Side-chain substitutions in a nanobody against a DUF6869 protein

The target was a DUF6869 domain-containing protein from Gammaproteobacteria: MENNSYKIKTDELSKEWIEAYTNEESNDVDLHWAIEYVIELAYKSNYDELWKFIKHTYQQDILQKIISILAAGPMEDLLLKAGEQYIDDIKELARKYPKFNYLLGGVWQNYISADVWMRVLKARNEAW

The starting binder was a nanobody (VHH) of 112 residues: EVQLVESGGGLVQAGGSLRLSCVASGITVSNRPMAWYRQPPGNERDWVATIKEGGTSYADSVKGRFTVSRDNAKNTLYLQMNSLEPEDTATYYCWDFRKNIWGQGTLVTVSS

Backbone model:
């Protein structure tokens, strides 16, 4: 049974998420709602929505620090929790689009399975 | 408006050298991740080299022969290509990470 809640459009979520990290202020007390929302996508196994968010967000005009956060947070979360499901699509995007390939450069193995990790390494041009 | 303009391509014999330039306008080249790609005739674009704050990286096929650098005063990215091989024949493009843009490309033809 689906919860009666409003879903955020991917483009609106992406905009708010980027703005939350683009501001110079540290938010030690309260986590910005967009940041929390994206974290919960992975936690609640909403991988299709998480993947849509990643695909939209990496394309935006964002600073190096923002793409670093996208790589180390949402992208790693997807690879950790559902990497086997998405790795073929990830490899294709990395082959076609240099900006997506660059995003993968910021991903660390952490607890990503050895099989998925080897396929990430083969797909990306570099680590940074 | 951001533009990248590659130049320096041409016909060269195997074993020769060329230096490609990518002049940027609308952005500064300093401290930005930028890359060279190449597209061999009838093939997909292949990554060649990246320059970013903290260092450079190269595809295995060009490592030791190609060097990427930049001149911040001229707002220009360079690709020095030595020991050229016929397999290096391609249109060479520079690419900017942040704006996700390409130049028009410059053709390098390496004859045997």
């Amino acid at each position: 049974m689906e919860n009666n809640s409003y879903k955020i459009k991917t483009d609106e979520l992406s905009k708010e998420w980027i703005e939350a990290y683009t501001n110079e202020e540290s938010n030690d007390v309260d986590l910005h709602w967009a940041i929390e929302y994206v974290i919960e996508l992975a936690y609640k196994s909403n991988y299709d929505e998480l993947w849509k968010f990643i695909k939209h967000t990496y394309q935006q005009d964002i600073l190096q620090k923002i793409i670093s956060i996208l790589a180390a947070g949402p992208m790693e979360d997807l690879l950790l929790k559902a990497g086997e499901q998405y790795i073929d699509d990830i490899k294709e995007l990395a082959r076609k689009y240099p900006k997506f390939n660059y995003l993968l450069g910021g991903v660390w193995q952490n607890y990503i399975s050895a099989d998925v990790w080897m396929r990430v390494l083969k797909a990306r041009n570099e680590a940074w | 408006e951001v533009q990248l303009v590659e130049s320096g391509g041409g016909l060269v014999q195997a074993g020769g050298s060329l230096r490609l330039s990518c002049v940027a306008s609308g952005i500064t080249v300093s401290n930005r991740p930028m890359a060279w790609y190449r597209q061999p005739p009838g093939n997909e674009r292949d990554w060649v080299a990246t320059i970013k704050e903290g260092g450079t990286s190269y595809a295995d096929s060009v490592k030791g022969r190609f060097t990427v650098s930049r001149d911040n005063a001229k707002n220009t990215l360079y690709l020095q290509m030595n020991s050229l091989e016929p397999e290096d024949t391609a249109t060479y493009y520079c690419w900017d990470f942040r704006k996700n843009i390409w130049g028009q490309g410059t053709l390098v033809t390496v004859s045997s």

Residues are numbered sequentially along each chain, without an antibody numbering scheme. Structures and outcomes alike were computed, not measured, and reflect how a structure prediction model rated each variant's interface.

The site spanned three stretches of the target. On a helical one, target Pro98, Lys99 and Tyr102 met the binder's Pro33 in CDR1, Trp95, Phe97 and Asn100 in CDR3, and framework Tyr37 and Trp102, while target Arg95 paired with binder Glu44. In the second, running from target Asp61 to Ile67, the aspartate formed salt bridges with binder Arg98 and Lys99. The third was a loop, where target Asn125 lay against binder Tyr37 and Trp47, and target Glu126 was held by Thr50, Lys52 and Ser57 of CDR2.

Each round made a substitution in the parent, meaning the best design up to that point.

1. T50I ranked lower than the starting design. Binder Thr50 had rested against target Glu126 and hydrogen-bonded to it, and with isoleucine the model could not place the nanobody reliably. Isoleucine keeps the branched shape but has no hydroxyl, so the carboxylate probably lost a partner it needed.

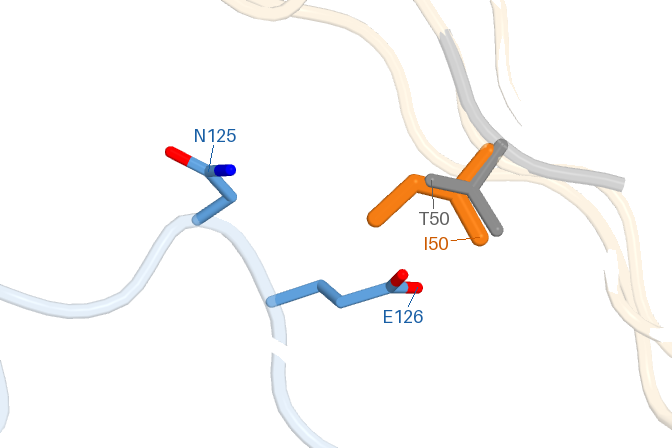
T50I laid onto the parent's pose, with the old side chain gray, the new one orange, and target Asn125 and Glu126 blue. Dashes in these pictures mark polar contacts in a single prediction; the description keeps to bonds found in a majority of the models.

2. F97A underperformed in silico. The binder's Phe97 ring had nestled among target Ile67, Lys99 and Tyr102, and the alanine variant gave no dependable complex. A methyl group presumably left most of that nonpolar surface uncovered.

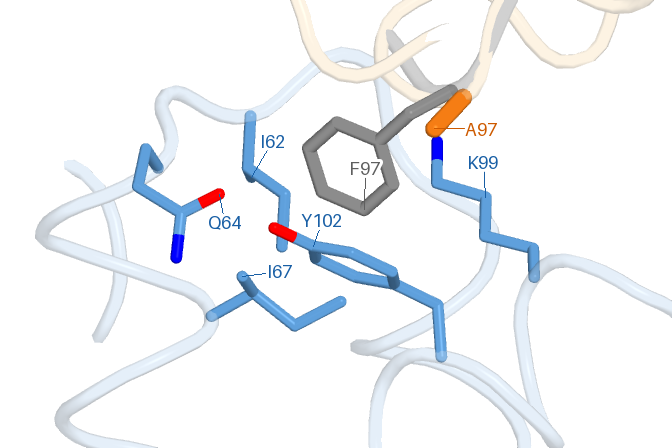
F97A overlaid on the parent's pose, among target Ile62, Gln64, Ile67, Lys99 and Tyr102.

3. With T50R, predicted binding was weaker. Arginine might in principle have replaced the threonine's hydrogen bond to target Glu126 with a salt bridge, but no convincing arrangement emerged. It was probably too long for the spot, and binder Lys52 already supplied a countercharge.

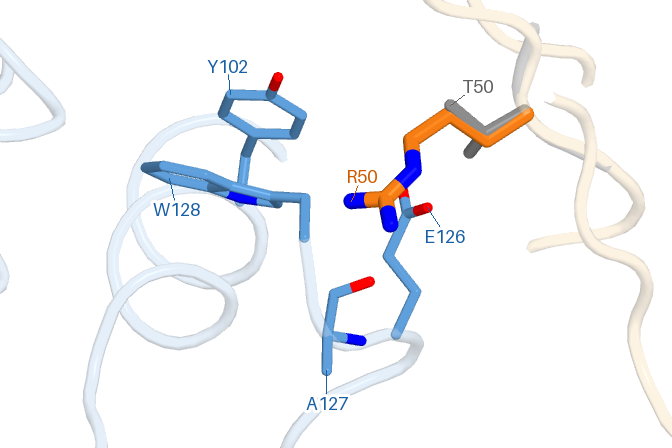
T50R set onto the parent's pose, with target Tyr102, Glu126, Ala127 and Trp128.

4. S57N was less likely to bind, by the model. Binder Ser57 had given target Glu126 another hydrogen bond, and the variant's docking was uncertain. Asparagine can also donate such a bond, so the short reach of the serine hydroxyl may have mattered.

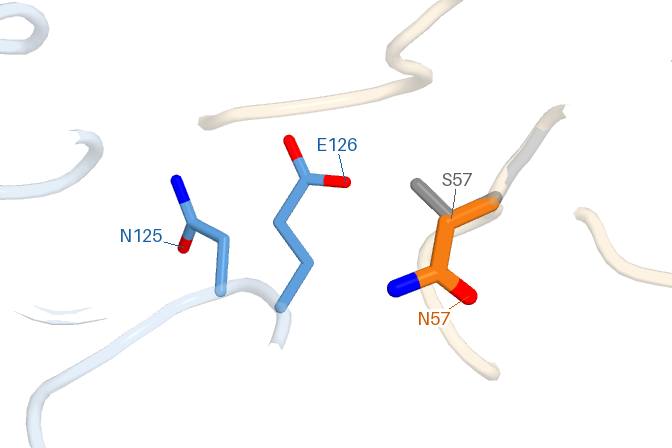
S57N superimposed on the parent's pose, beside target Asn125 and Glu126.

5. P33I outperformed the starting design by a wide margin in silico and became the parent. Binder Pro33 had touched target Tyr102; isoleucine kept that contact and reached target Gln64 as well. The larger aliphatic side chain seemed to fill the space between them, although freeing the backbone from proline may also have helped. Binder Lys52 lost its contact with target Trp128, which evidently could be spared.

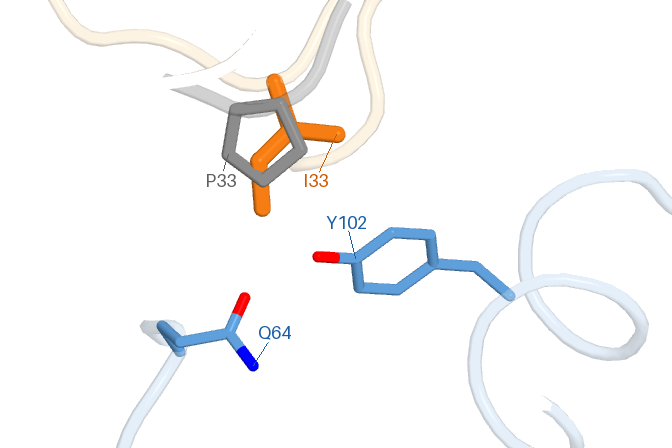
P33I with target Gln64 and Tyr102.

6. N100S ranked about level with the parent and was not kept. Binder Asn100 had leaned on target Lys99, which serine only grazed, and binder Arg98 lost some packing against target Asp61. Neither contact appeared to count for much.

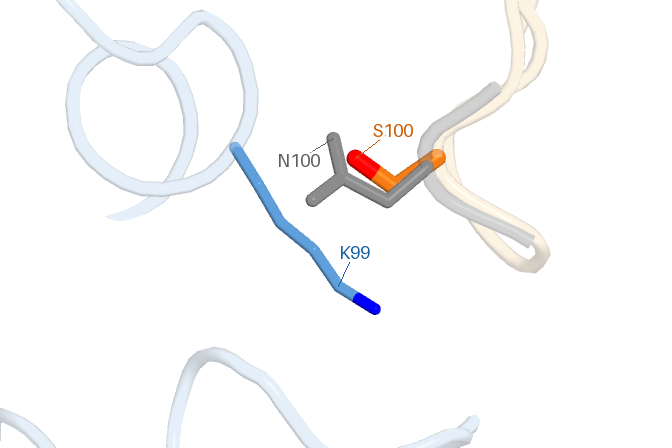
N100S next to target Lys99.

7. I33S was expected to be a much weaker binder. Where isoleucine had spanned target Gln64 and Tyr102, serine left the model without a trustworthy binding mode. A small polar group likely offered too little surface to the tyrosine ring.

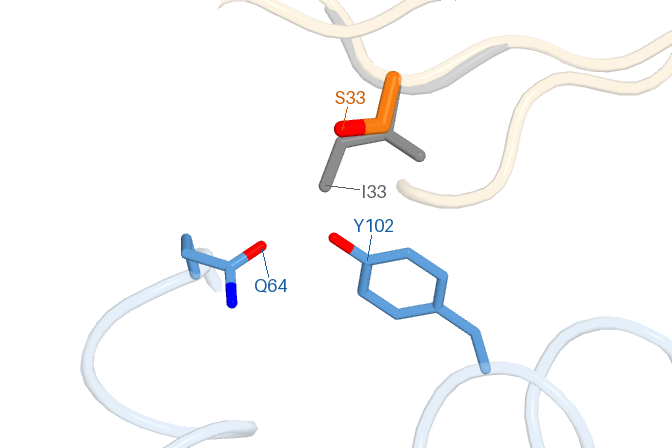
I33S laid onto the parent's pose, near target Gln64 and Tyr102.

8. I33Y ranked far below the parent. The isoleucine's fit against target Gln64 and Tyr102 gave way to an ill-defined complex. Added bulk was apparently not enough, and a long, rigid ring may not have fitted there.

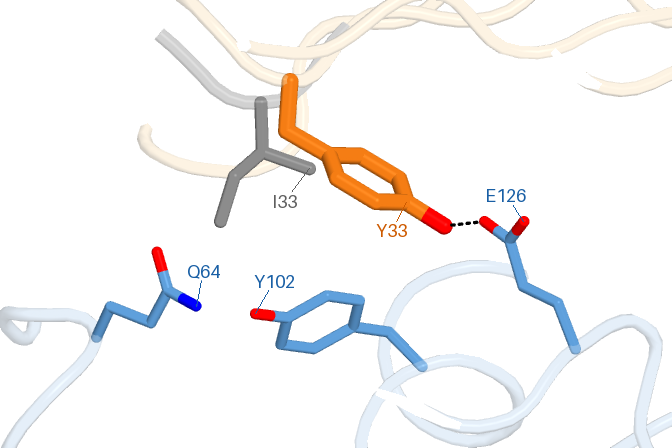
I33Y with target Gln64, Tyr102 and Glu126.

9. Predicted binding was stronger with G54R, which joined Ile33 in the parent. Neither glycine nor arginine at this CDR2 position made a lasting contact with the target. Nearby, however, binder Lys52 settled against target Tyr102, and binder Ser57 packed more closely with target Glu126. The benefit may have been indirect, perhaps through a change in loop shape once the flexible glycine was gone.

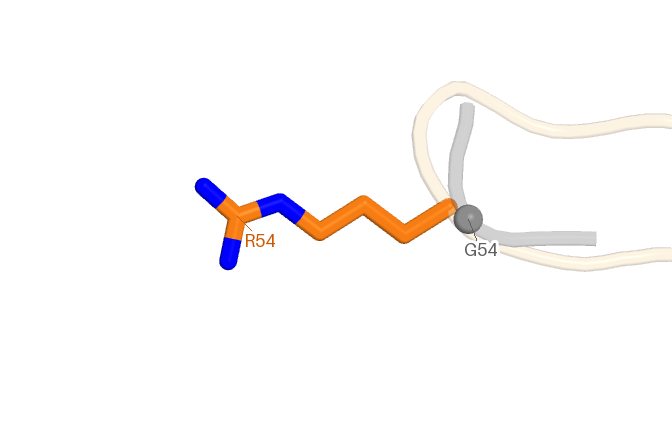
G54R, with no target residue close enough to be drawn.

10. F97N underperformed heavily in silico. Asparagine preserved the backbone hydrogen bond that the parent's Phe97 made to target Lys99, but lost the ring's packing with target Ile67, Lys99 and Tyr102. The nanobody shifted, and its Arg98 came away from target Leu63, suggesting that the ring had helped to seat CDR3.

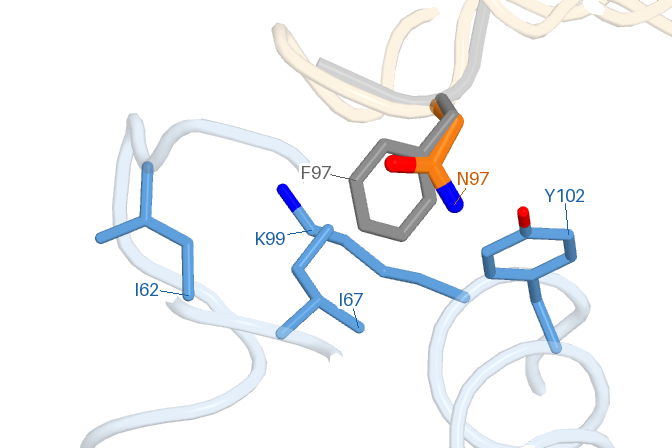
F97N among target Ile62, Ile67, Lys99 and Tyr102.

11. By the model, F97Y was far less likely to bind. Only a hydroxyl was added to the ring lying among target Ile67, Lys99 and Tyr102, yet the nanobody no longer had a clear placement. The pocket probably lacked either room or a polar partner for that group.

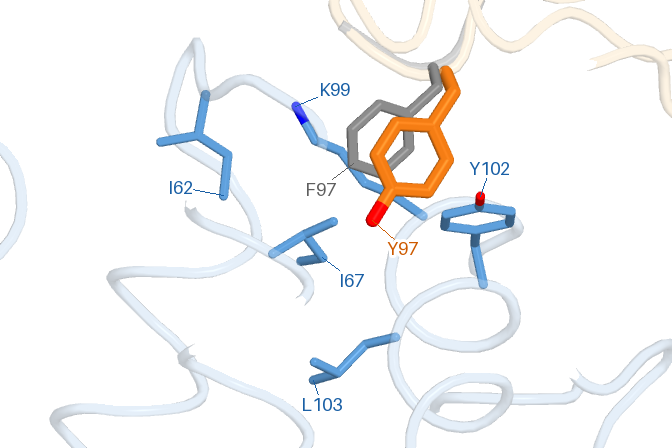
F97Y overlaid on the parent's pose, with target Ile62, Ile67, Lys99, Tyr102 and Leu103.

12. I33K ranked much lower than the parent. No reliable geometry replaced the isoleucine's contacts with target Gln64 and Tyr102. Lysine has an aliphatic stem, but its flexibility and charge presumably made it a poor stand-in for a compact hydrophobic group.

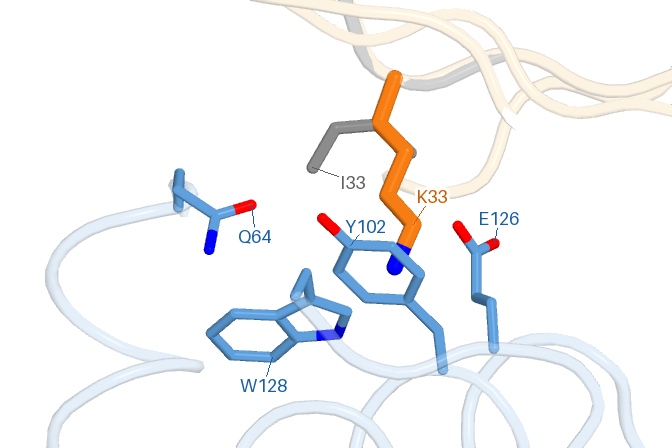
I33K set onto the parent's pose, with target Gln64, Tyr102, Glu126 and Trp128.

13. K99R made predicted binding far weaker. The binder's Lys99 had formed a salt bridge with target Asp61, and arginine formed one too. The only loss was the packing of binder Ser57 against target Glu126, so the contacts did not explain a drop of this size.

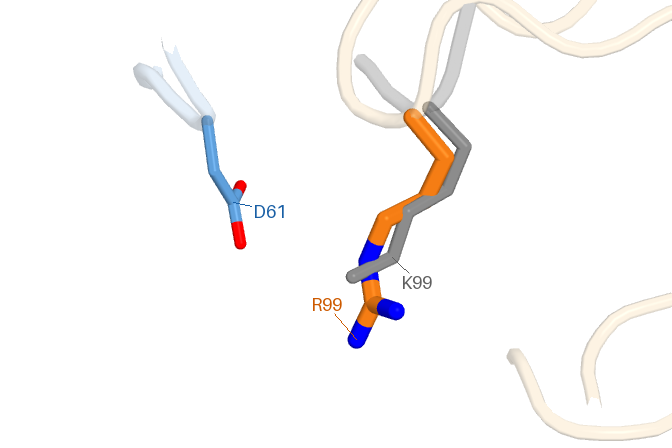
The binder's K99R beside target Asp61.

14. T50D was expected to bind much more weakly. The threonine's hydrogen bond to target Glu126 was replaced by two negative charges close together, which most likely repelled each other. In keeping with that, binder Lys52 and Ser57 lost their packing against target Tyr102 and Glu126, respectively.

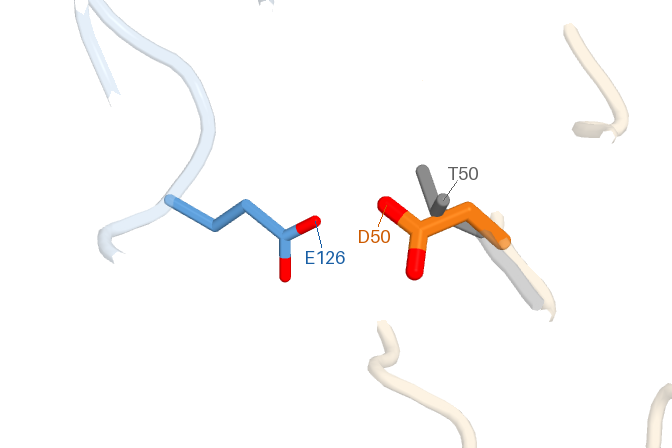
T50D next to target Glu126.

15. N100D ranked higher and was carried forward with Ile33 and Arg54. Aspartate lay against target Lys99 as asparagine had, while binder Ser57 lost its packing with target Glu126. A negative charge near the lysine plausibly added an attraction that neither asparagine nor serine could offer, although no salt bridge was modelled.

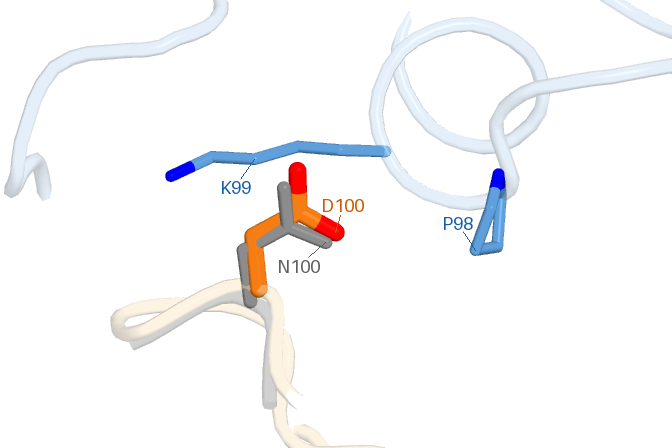
N100D with target Pro98 and Lys99.

16. W95F greatly underperformed the new parent in silico. Binder Trp95 had covered target Pro98 and Lys99, whereas phenylalanine reached only the proline. Binder Phe97 traded target Ile67 for target Pro98, and binder Lys52 left target Tyr102. The smaller ring seemed to open a gap that drew Phe97 out of place.

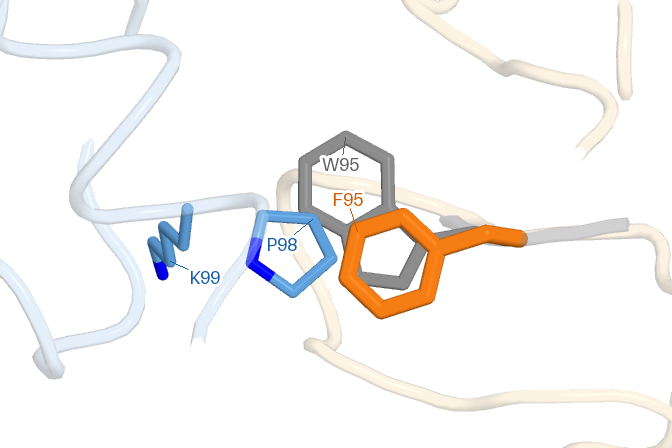
W95F against target Pro98 and Lys99.

17. With F97I, the design was much less likely to bind, by the model. Isoleucine retained the backbone hydrogen bond to target Lys99 and still touched target Lys99 and Tyr102, but missed target Ile67. Binder Lys52 also parted from target Tyr102. Hydrophobicity alone apparently could not replace the ring's reach and flat shape.

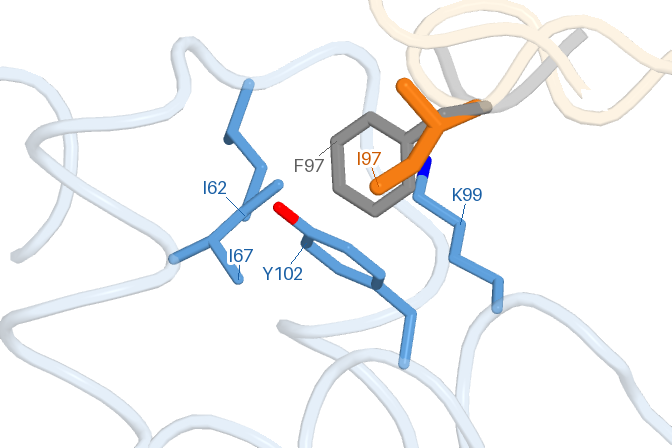
F97I among target Ile62, Ile67, Lys99 and Tyr102.

The best design was P33I/G54R/N100D, which ranked far above the start and had a confidently predicted interface: EVQLVESGGGLVQAGGSLRLSCVASGITVSNRIMAWYRQPPGNERDWVATIKERGTSYADSVKGRFTVSRDNAKNTLYLQMNSLEPEDTATYYCWDFRKDIWGQGTLVTVSS

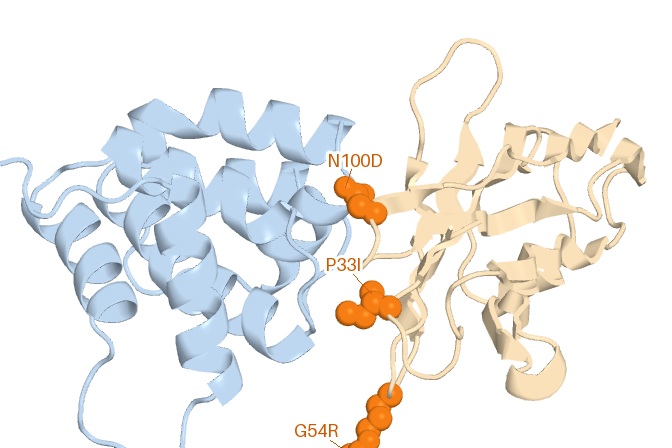
The whole final complex, with the target pale blue, the binder pale orange, and the P33I/G54R/N100D side chains as orange spheres.

Against this target, the predictions favored closely fitted nonpolar side chains at three binder positions: Trp95 over target Pro98 and Lys99, Phe97 among target Ile67, Lys99 and Tyr102, and Ile33 across target Gln64 and Tyr102. Around target Glu126 they preferred the short hydroxyl side chains of binder Thr50 and Ser57. They also favored binder Lys99 opposite target Asp61, an acidic binder Asp100 beside target Lys99, and arginine over glycine at binder position 54, outside the contact surface. The binder's framework contacts and its Lys52 and Arg98 salt bridges persisted, but those residues were never varied.

The changes to avoid in the binder, by these predictions, were a smaller ring at 95, removing or hydroxylating the ring at 97, a small polar, aromatic or charged residue at 33, and loss of the hydroxyl at 50 or 57, particularly for an acid at 50. Even arginine for lysine at 99 was strongly disfavored.